# Fitting an antibody to a bacterial transcriptional regulator

The target is a bacterial transcriptional regulator, or possibly one domain of it. Its binding site combines helices, strands and loops into a largely hydrophobic surface with charged residues around it.

Target sequence: MGDFEVTRRTTIAADPARIHGFIDNFRQWRLWSPWEDADPQLARTYTGPESGLGARYTWRGNRKAGAGAMEIKADAEREIGIELVFEKPFKATNFVTFTLTPTAGGTEVTWRMTGTHSGLMGMLGKVFPIDNLIGKDFDKGLARLKTIAESA

Starting antibody Fv: VH: EVQLLESGPELVRLGASVKVSCKASGYTDDYYLMYWVKQSHGKSLEWIGYILPYNGKTSYNQKFKGKATLTVDKSSSTAFMHLNSLTSEDSAVYYCARLIPETFFKELTVYWGQGTSVTVSS VL: DIVMTQAAPSVPVTPGESVSISCRSSKSVLNEEEVNLLYWFLQRPGQSPQLLIYRASVQASGVPDRFSGSGSGTAFTLRISKVEAEDVGVYYCMQTLEKPWTFGGGTKLDVK

Predicted structure:
């Protein structure tokens, strides 16, 4: 069973606290997440706290979107840790962190995910670099996050 | 919505070369590969090889090394297969196909071109 | 090379019946992550192939639910429940575990 890691980063001209608010509240993910494009009819359920530690989001959608859940497992000023569980079309558990590092011009946001290859790499993992396959989604999401965090 | 349009039928002489094109009609920012398949009359499908447009890397079926050369022009979203030193055994329908691998929130897709008939005249 | 064998070159079927098409590989097509790198395609008369199934059992998008795949390792089955007239064509299995990627010889579904 193989493991993978994907990391992408961007610099956003906004304070860490503003950026944190878009990540630690799963309702806000609808504004920026690259994965919100998969199913316009996606069924979403939010439980637990509205934001921060213990906030939980579940989804069920079409074949592309599948079904799964996210839960914030760590919530600090400069770091948010999320457990990401897929249930359909395949079962997988992944660990996601966002790190918010102050810079002279704003905040550097680092999106990191680790997990196992059993659902992803089993197809053609030796042909395609897994980092680039998943990393394009991260780049898209970070670009959207930058846009909304820098807006008025 | 993605369509692969191959170049038209080719009638070519023994010993000549032919270049088959395969143009994607839609744009994608996903990683993908293009692969090519030969279907001789009355026979099954043979994989020729693939090309990865993002880095130009190719992989060939050993049977087709030296016969087929795969290239891509990313600016036109067009893949090419060059067949050299044609013999009657090269007469076939040639398909291109685009494969996008499965990732989170993306399913595996494979789309095929309509096929290009190549006839090698004696 | 991994040889893919479809023992039946054709299978007659009456619309509304169910049918199974077999494919065997000369070597297991399970990869290191225990995924079967096995695909099913349909080539309808006069058309290019169309993906039906990947990972031996996962139905491709837009493919009717009557198509299902099963099997592991070296033995695979494509099942078509309640066959329709549009299902006529040649069915191919393919593996991508090792290069060269190889196809089975095809099984023609002869819908009567």
């Amino acid at each position: 069973m193989g493991d993978f890691e994907v990391t992408r980063r961007t610099t956003i001209a906004a304070d860490p606290a503003r950026i944190h608010g878009f990540i630690d509240n799963f309702r806000q993910w609808r504004l920026w997440s690259p994965w919100e494009d998969a199913d316009p009819q996606l069924a979403r359920t939010y439980t637990g706290p509205e934001s921060g530690l213990g906030a939980r989001y579940t989804w069920r959608g079409n074949r592309k979107a599948g079904a799964g859940a996210m839960e914030i497992k760590a919530d600090a000023e400069r770091e948010i840790g999320i457990e990401l569980v897929f249930e359909k079309p395949f079962k997988a558990t992944n660990f996601v962190t966002f790190t918010l590092t102050p810079t002279a011009g704003g905040t550097e946001v680092t999106w990191r995910m680790t997990g196992t290859h059993s659902g992803l790499m089993g197809m053609l993992g030796k042909v395609f670099p897994i980092d680039n396959l998943i990393g394009k989604d991260f780049d898209k999401g970070l670009a959207r996050l930058k846009t909304i965090a820098e807006s008025a | 919505e993605v369509q692969l349009l191959e170049s038209g039928p080719e009638l070519v002489r023994l010993g000549a070369s032919v270049k088959v094109s395969c143009k994607a009609s839609g744009y994608t920012d996903d990683y993908y590969l293009m692969y090519w398949v030969k279907q001789s009359h009355g026979k099954s499908l043979e994989w020729i090889g693939y090309i990865l447009p993002y880095n130009g890397k190719t992989s060939y079926n050993q049977k087709f090394k030296g016969k087929a050369t795969l290239t891509v022009d990313k600016s036109s979203s067009t893949a090419f297969m060059h067949l050299n030193s044609l013999t009657s055994e090269d007469s076939a329908v040639y398909y291109c196909a685009r494969l996008i691998p499965e990732t989170f929130f993306k399913e595996l897709t494979v789309y095929w071109g309509q096929g290009t008939s190549v006839t090698v005249s004696s | 090379d991994i040889v893919m064998t479809q023992a039946a070159p054709s299978v007659p079927v009456t619309p509304g019946e169910s049918v199974s098409i077999s494919c065997r590989s000369s070597k297991s097509v399970l990869n290191e992550e225990e995924v079967n790198l096995l695909y099913w395609f349909l080539q309808r008369p006069g058309q290019s192939p169309q993906l039906l199934i990947y990972r031996a059992s996962v139905q491709a998008s837009g493919v009717p639910d009557r198509f299902s795949g099963s099997g592991s390792g070296t033995a695979f089955t494509l099942r078509i429940s309640k066959v329709e007239a549009e299902d006529v064509g040649v069915y191919y299995c393919m593996q991508t575990l090792e290069k060269p990627w190889t196809f089975g010889g095809g099984t023609k579904l002869d819908v009567k």

All structures and effects here come from computation, with outcomes judged by interface scores rather than experiments. H: and L: mark the antibody's heavy and light chains, each numbered sequentially, and unprefixed residues belong to the target. Each mutant is made from, and compared with, the incumbent, the best design so far.

## CDR-H3 and CDR-L1

The first mutant combines H:P101Y, H:F105Y, L:E33D and L:V35I. In CDR-H3, H:Pro101 rests against Phe128 and Leu133, and H:Phe105 sits among Trp35, Ala38, Trp59, Ala65 and Phe86. In CDR-L1, L:Glu33 meets His117, while L:Val35 has no steady partner. The mutant scores far below the start and cannot be placed reliably. Extra bulk or a buried hydroxyl may disrupt the hydrophobic fit.

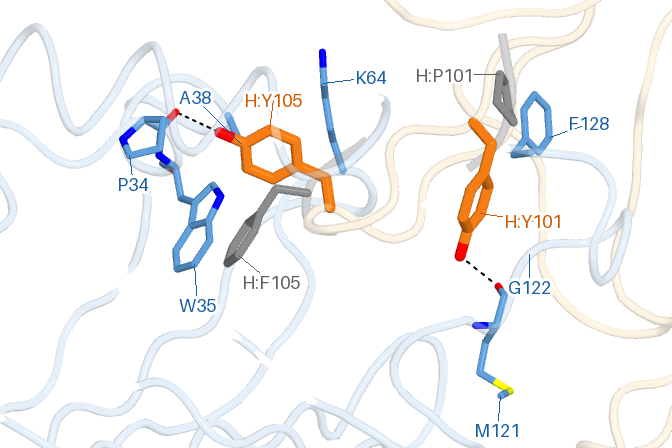
H:F105Y and H:P101Y near Trp35, Ala38 and Phe128, with old side chains gray, new ones orange and target residues blue. Only one of the repeated predictions is pictured each time, with dashes for its possible hydrogen bonds; the text counts only contacts that most of the models share.

Next come H:Y54N, H:F104Y, L:N31L and L:Y39H. H:Phe104 nestles among Phe4, Phe86, Met113, Leu120 and Ile134. H:Tyr54 touches Pro129, L:Asn31 hydrogen-bonds to the Gly122 backbone, and L:Tyr39 grazes Met123 and Leu124. This mutant is predicted to bind far more weakly, with no dependable geometry. The oily pocket around H:Phe104 may offer a hydroxyl no partner, though any of the changes could contribute.

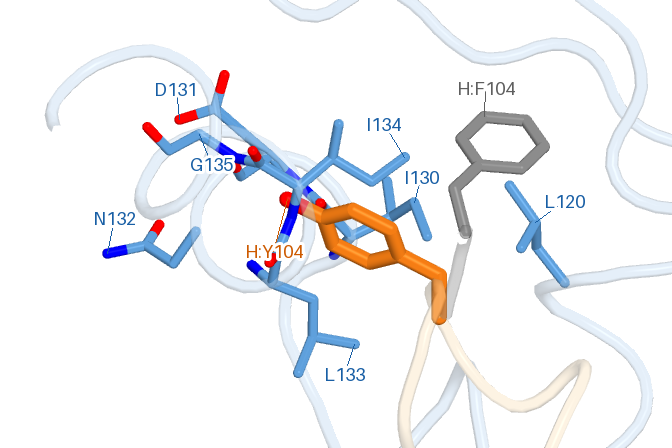
H:F104Y laid onto the earlier pose, near Leu120, Leu133 and Ile134.

H:E102P replaces a glutamate lying against Phe90, and L:L37D a leucine against Met123. Together they are expected to enhance affinity, and both carry forward. H:Pro102 now meets Met121, while L:Asp37 contacts Gly122 and hydrogen-bonds to the Met123 backbone, although some CDR-H2 contacts disappear. Proline may stiffen its loop and aspartate may suit the exposed backbone, but their contributions cannot be separated.

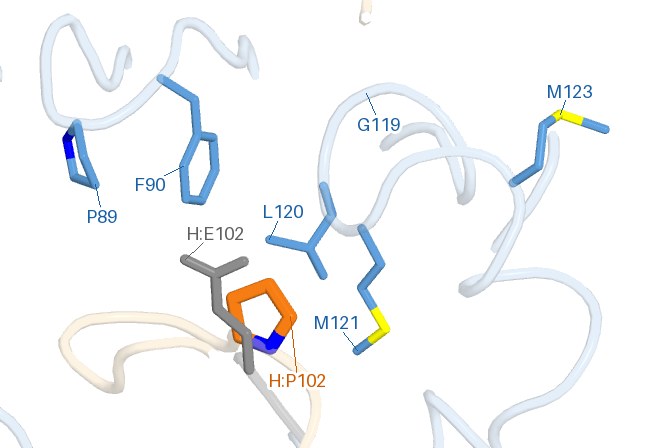
H:E102P beside Phe90, Leu120 and Met121.

Further along CDR-H3, H:E107Y and H:L108M alter a glutamate touching Arg63 and Lys64 and a leucine brushing Leu124. The pair is inferior by the score. The tyrosine also reaches Pro89 and the methionine stays marginal, while H:Phe105 loses Ala38. Removing a negative charge beside basic residues is a plausible cost.

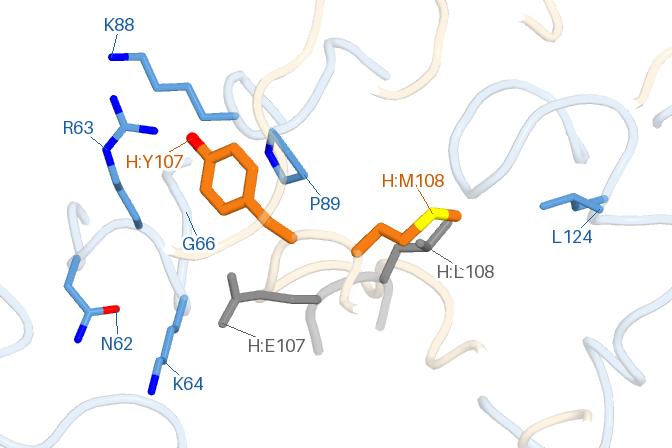
H:E107Y and H:L108M with Arg63, Lys64, Pro89 and Leu124.

Another mutant joins H:Y31V, H:L99M, H:F105I and L:D37F. H:Tyr31 covers Pro129, Asn132 and Leu133, and H:Leu99 touches Leu124 and Phe128. H:Phe105 occupies its tryptophan-lined pocket, and L:Asp37 holds the Met123 backbone. The result scores far below the incumbent, and its position on the target is uncertain. Branched isoleucine may be a poor substitute for a flat ring, among other possible causes.

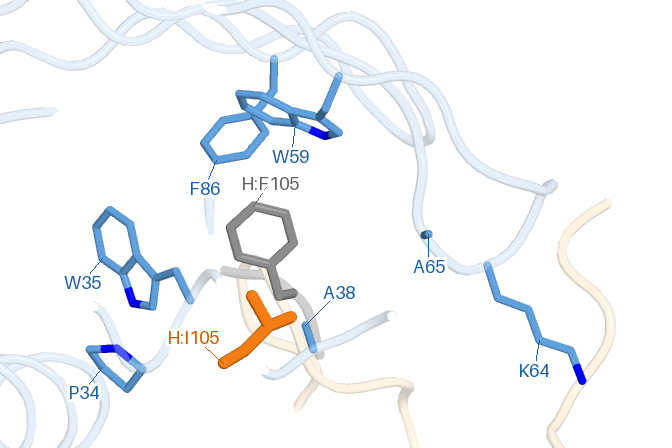
H:F105I among Trp35, Trp59, Ala65 and Phe86.

## The surrounding loops and the central pockets

L:V58I changes a CDR-L2 contact with Pro89, and L:T96M a CDR-L3 contact with Leu124. The mutant scores about level with the incumbent, which stays. Isoleucine keeps Pro89, while methionine only skims Met123 and Leu124, so the larger side chains seem to add little useful packing.

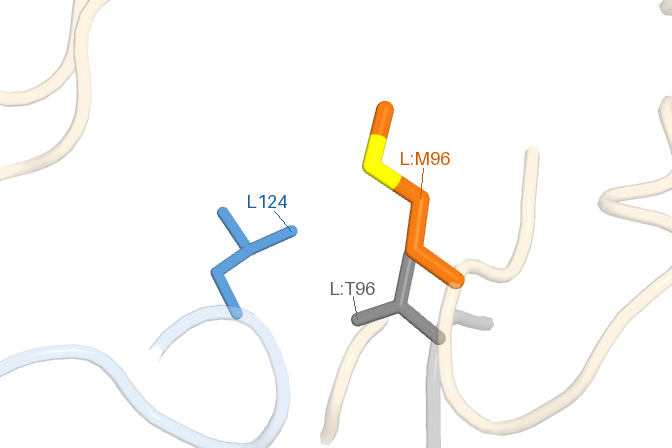
L:T96M next to Leu124.

H:L52V, H:P101D, L:Y54V and L:A60V arrive together. Beforehand, H:Leu52 meets Pro129, H:Pro101 lies against Met121 and Phe128, L:Tyr54 grazes Pro89, and the L:Ala60 backbone hydrogen-bonds to Arg63. The set is expected to reduce affinity sharply and yields no trustworthy model of the complex. Placing an aspartate's charge against hydrophobic residues is one likely problem.

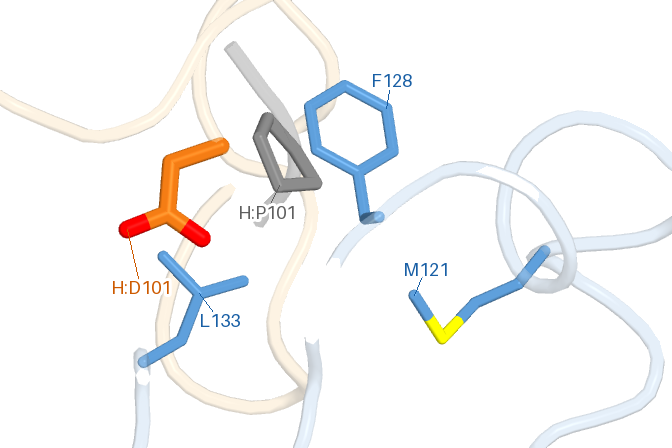
H:P101D facing Met121, Phe128 and Leu133.

The next mutant carries H:G56D, L:N31M, L:E33Q and L:S57D. Here L:Asn31 touches Met123 and hydrogen-bonds to the Ser118 backbone, and L:Glu33 lies along Thr116, Ser118 and Gly119. Neither H:Gly56 nor L:Ser57 makes lasting contact. Predicted to bind more tightly, it becomes the incumbent. L:Met31 rests on Gly122 and Met123, L:Gln33 keeps Gly119, and H:Phe104 gains Phe90, while the new aspartates remain unengaged. Added hydrophobic packing may account for the gain.

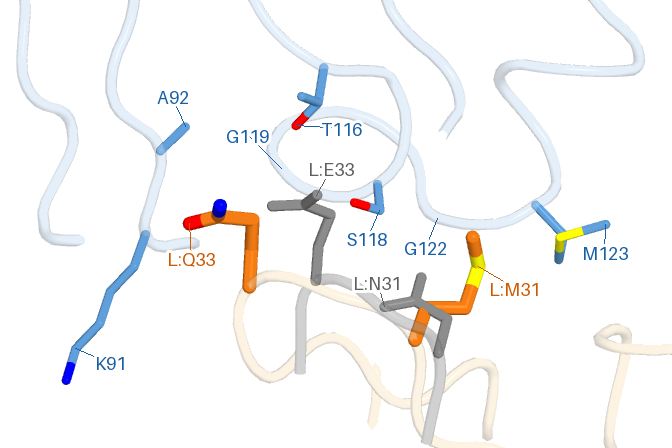
L:N31M and L:E33Q near Ser118, Gly119, Gly122 and Met123.

H:D30Y, H:L52W, H:F104M and L:Q33D follow. H:Asp30 forms a salt bridge with Lys136, H:Leu52 contacts Val127 and Phe128, H:Phe104 fills its hydrophobic pocket, and L:Gln33 touches Gly119. By the score this mutant is far inferior, and no clear binding mode emerges. Losing the ring or the salt bridge could be responsible, as could crowding by tryptophan.

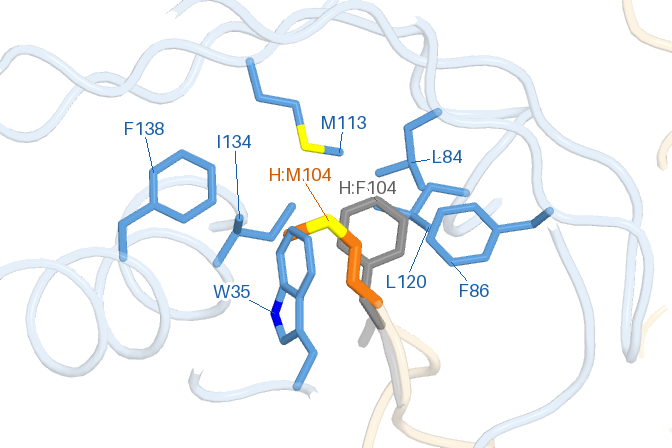
H:F104M among Trp35, Phe86, Met113, Leu120 and Ile134.

Within CDR-L1, L:E34H replaces a glutamate that just reaches Lys91, and L:D37Y the aspartate at Gly122 and Met123. The pair is predicted to bind much more weakly. Histidine brushes Ser118, and tyrosine preserves the aspartate's contacts, including the hydrogen bond. However, H:Leu99 loses Leu124, H:Pro102 loses Met121 and L:Met31 loses Gly122, suggesting that the large ring pushes its neighbors away from this helix.

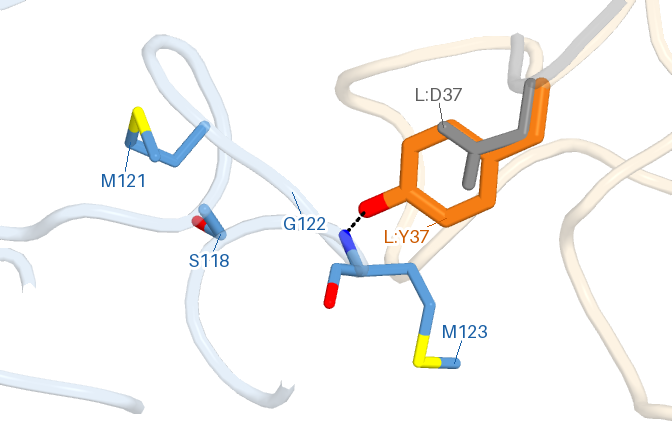
L:D37Y near Gly122 and Met123, with the old binder laid onto the new pose.

On the heavy chain, H:D30N, H:L52F, H:F105L and H:K106D affect, respectively, the Lys136 salt bridge, the contact with Val127 and Phe128, the tryptophan-lined pocket and a faint contact with Lys64. They score far below the incumbent. H:Phe52 adds Pro129 and H:Asp106 stays peripheral, but the bridge disappears. H:Leu105 meets Pro34, Trp35 and Asp137, giving up most of the pocket. Those losses probably outweigh the additions.

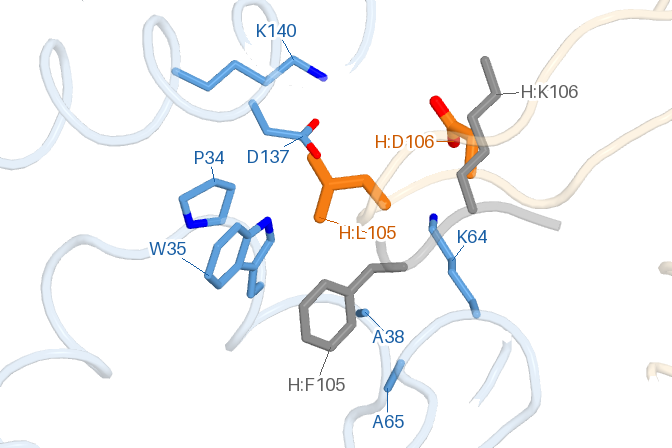
H:F105L and H:K106D with Pro34, Trp35, Lys64 and Asp137.

## The edges at Ser118, Arg63 and Lys64

Now consider H:V110I, L:Q33G, L:V35A and L:A60Q. H:Val110 has no regular target contact, L:Gln33 touches Gly119, L:Val35 touches Ser118, and L:Ala60 bonds to Arg63 through its backbone. This mutant is superior by the score and takes over as incumbent. L:Gly33 and L:Ala35 largely withdraw from the target, and L:Glu34 settles against Ser118. L:Gln60 retains the backbone bond, while H:Ile110 remains uninvolved. Smaller side chains may let CDR-L1 seat more comfortably.

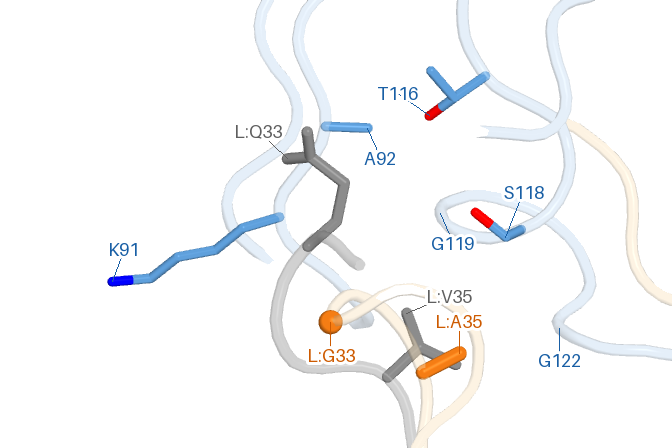
L:V35A and L:Q33G beside Ser118, Gly119 and Gly122.

H:P102Y, H:E107W, L:S61D and L:L97F come next. H:Pro102 contacts Met121 and H:Glu107 contacts Lys64, while L:Ser61 grazes Arg63 and Lys64, and L:Leu97 grazes Met123. The combination is expected to reduce affinity greatly. Yet tyrosine adds Phe90 and a hydrogen bond to the Leu120 backbone, tryptophan keeps Lys64, and phenylalanine leans on Met123. The contacts do not readily explain this result.

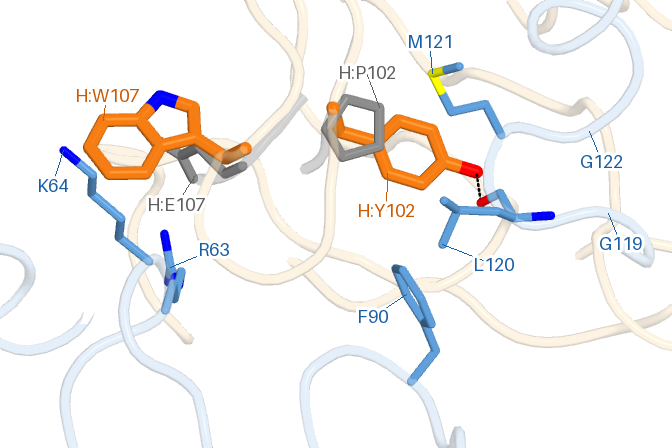
H:P102Y and H:E107W with Lys64, Phe90, Leu120 and Met121.

Another set comprises H:E107D, L:D57A, L:V58L and L:S61K. H:Glu107 lies against Lys64 and L:Val58 against Pro89, with L:Ser61 skimming the basic edge and L:Asp57 unengaged. It scores far below the incumbent. Leucine keeps Pro89, but H:Asp107 and L:Lys61 scarcely reach Lys64. H:Phe104 loses Phe4, and H:Phe105 loses Ala65 and Phe86. A more positive CDR-L2 may be repelled by this edge, unsettling the pockets.

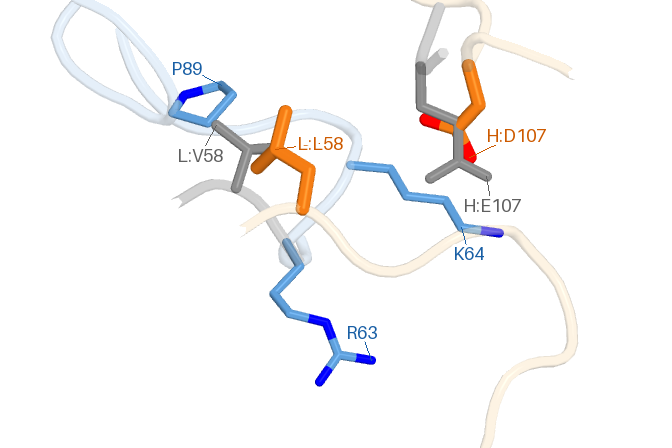
L:V58L and H:E107D near Arg63, Lys64 and Pro89.

H:K106G, H:E107D, H:T109I and L:D37F replace a lysine brushing Lys64, the glutamate against it, a threonine without a steady partner, and the aspartate bonded to Met123. The mutant is predicted to bind far more weakly. H:Asp107 forms a salt bridge with Lys64, but L:Phe37 touches Met123 without the hydrogen bond. The antibody shifts, losing the Lys136 bridge and heavy-chain contacts with Met121 and Leu124. The resemblance to the L:D37Y mutant suggests crowding again.

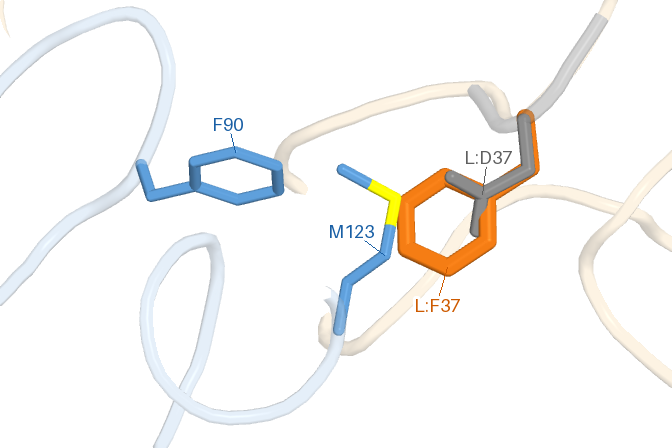
L:D37F near Phe90 and Met123, with the old binder laid onto the new pose.

## The whole interface

The best design is the last incumbent, which scores far above the start. It differs by H:G56D, H:E102P, H:V110I, L:N31M, L:E33G, L:V35A, L:L37D, L:S57D and L:A60Q, and its interface is predicted with confidence.

Final sequence: VH: EVQLLESGPELVRLGASVKVSCKASGYTDDYYLMYWVKQSHGKSLEWIGYILPYNDKTSYNQKFKGKATLTVDKSSSTAFMHLNSLTSEDSAVYYCARLIPPTFFKELTIYWGQGTSVTVSS VL: DIVMTQAAPSVPVTPGESVSISCRSSKSVLMEGEANDLYWFLQRPGQSPQLLIYRADVQQSGVPDRFSGSGSGTAFTLRISKVEAEDVGVYYCMQTLEKPWTFGGGTKLDVK

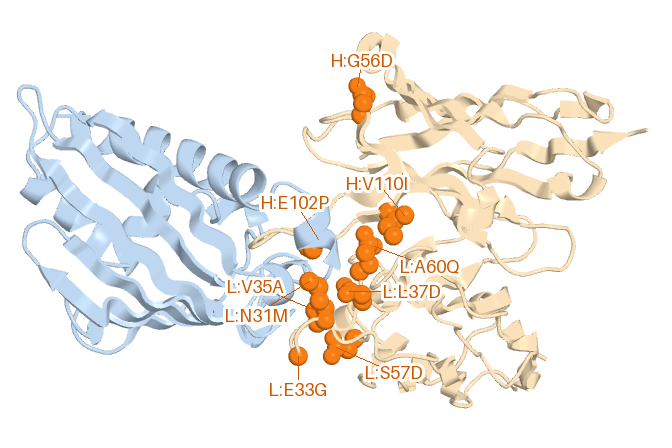
The final complex, with the target pale blue, the binder pale orange and side chains that differ from the start as orange spheres.

Because the changes come in groups, preferences at single positions are inferences. The predictions favor H:Phe104 and H:Phe105 as nonpolar aromatic anchors, supported by compact prolines at H:101 and H:102. H:Leu99 and H:Tyr31 cover the stretch from Leu124 to Leu133. Along Ser118 to Met123, they favor methionine at L:31, a short polar aspartate at L:37, and small residues at L:33 and L:35.

Around this core, the favored design sets acids against the target's basic residues: H:Asp30 at Lys136, H:Glu107 at Lys64, L:Glu32 at Lys126 and L:Asp65 at Arg63. The predictions argue against removing the acids at H:30 and H:107, making CDR-L2 more positive, placing a ring at L:37, or replacing either anchor with tyrosine or a nonaromatic side chain.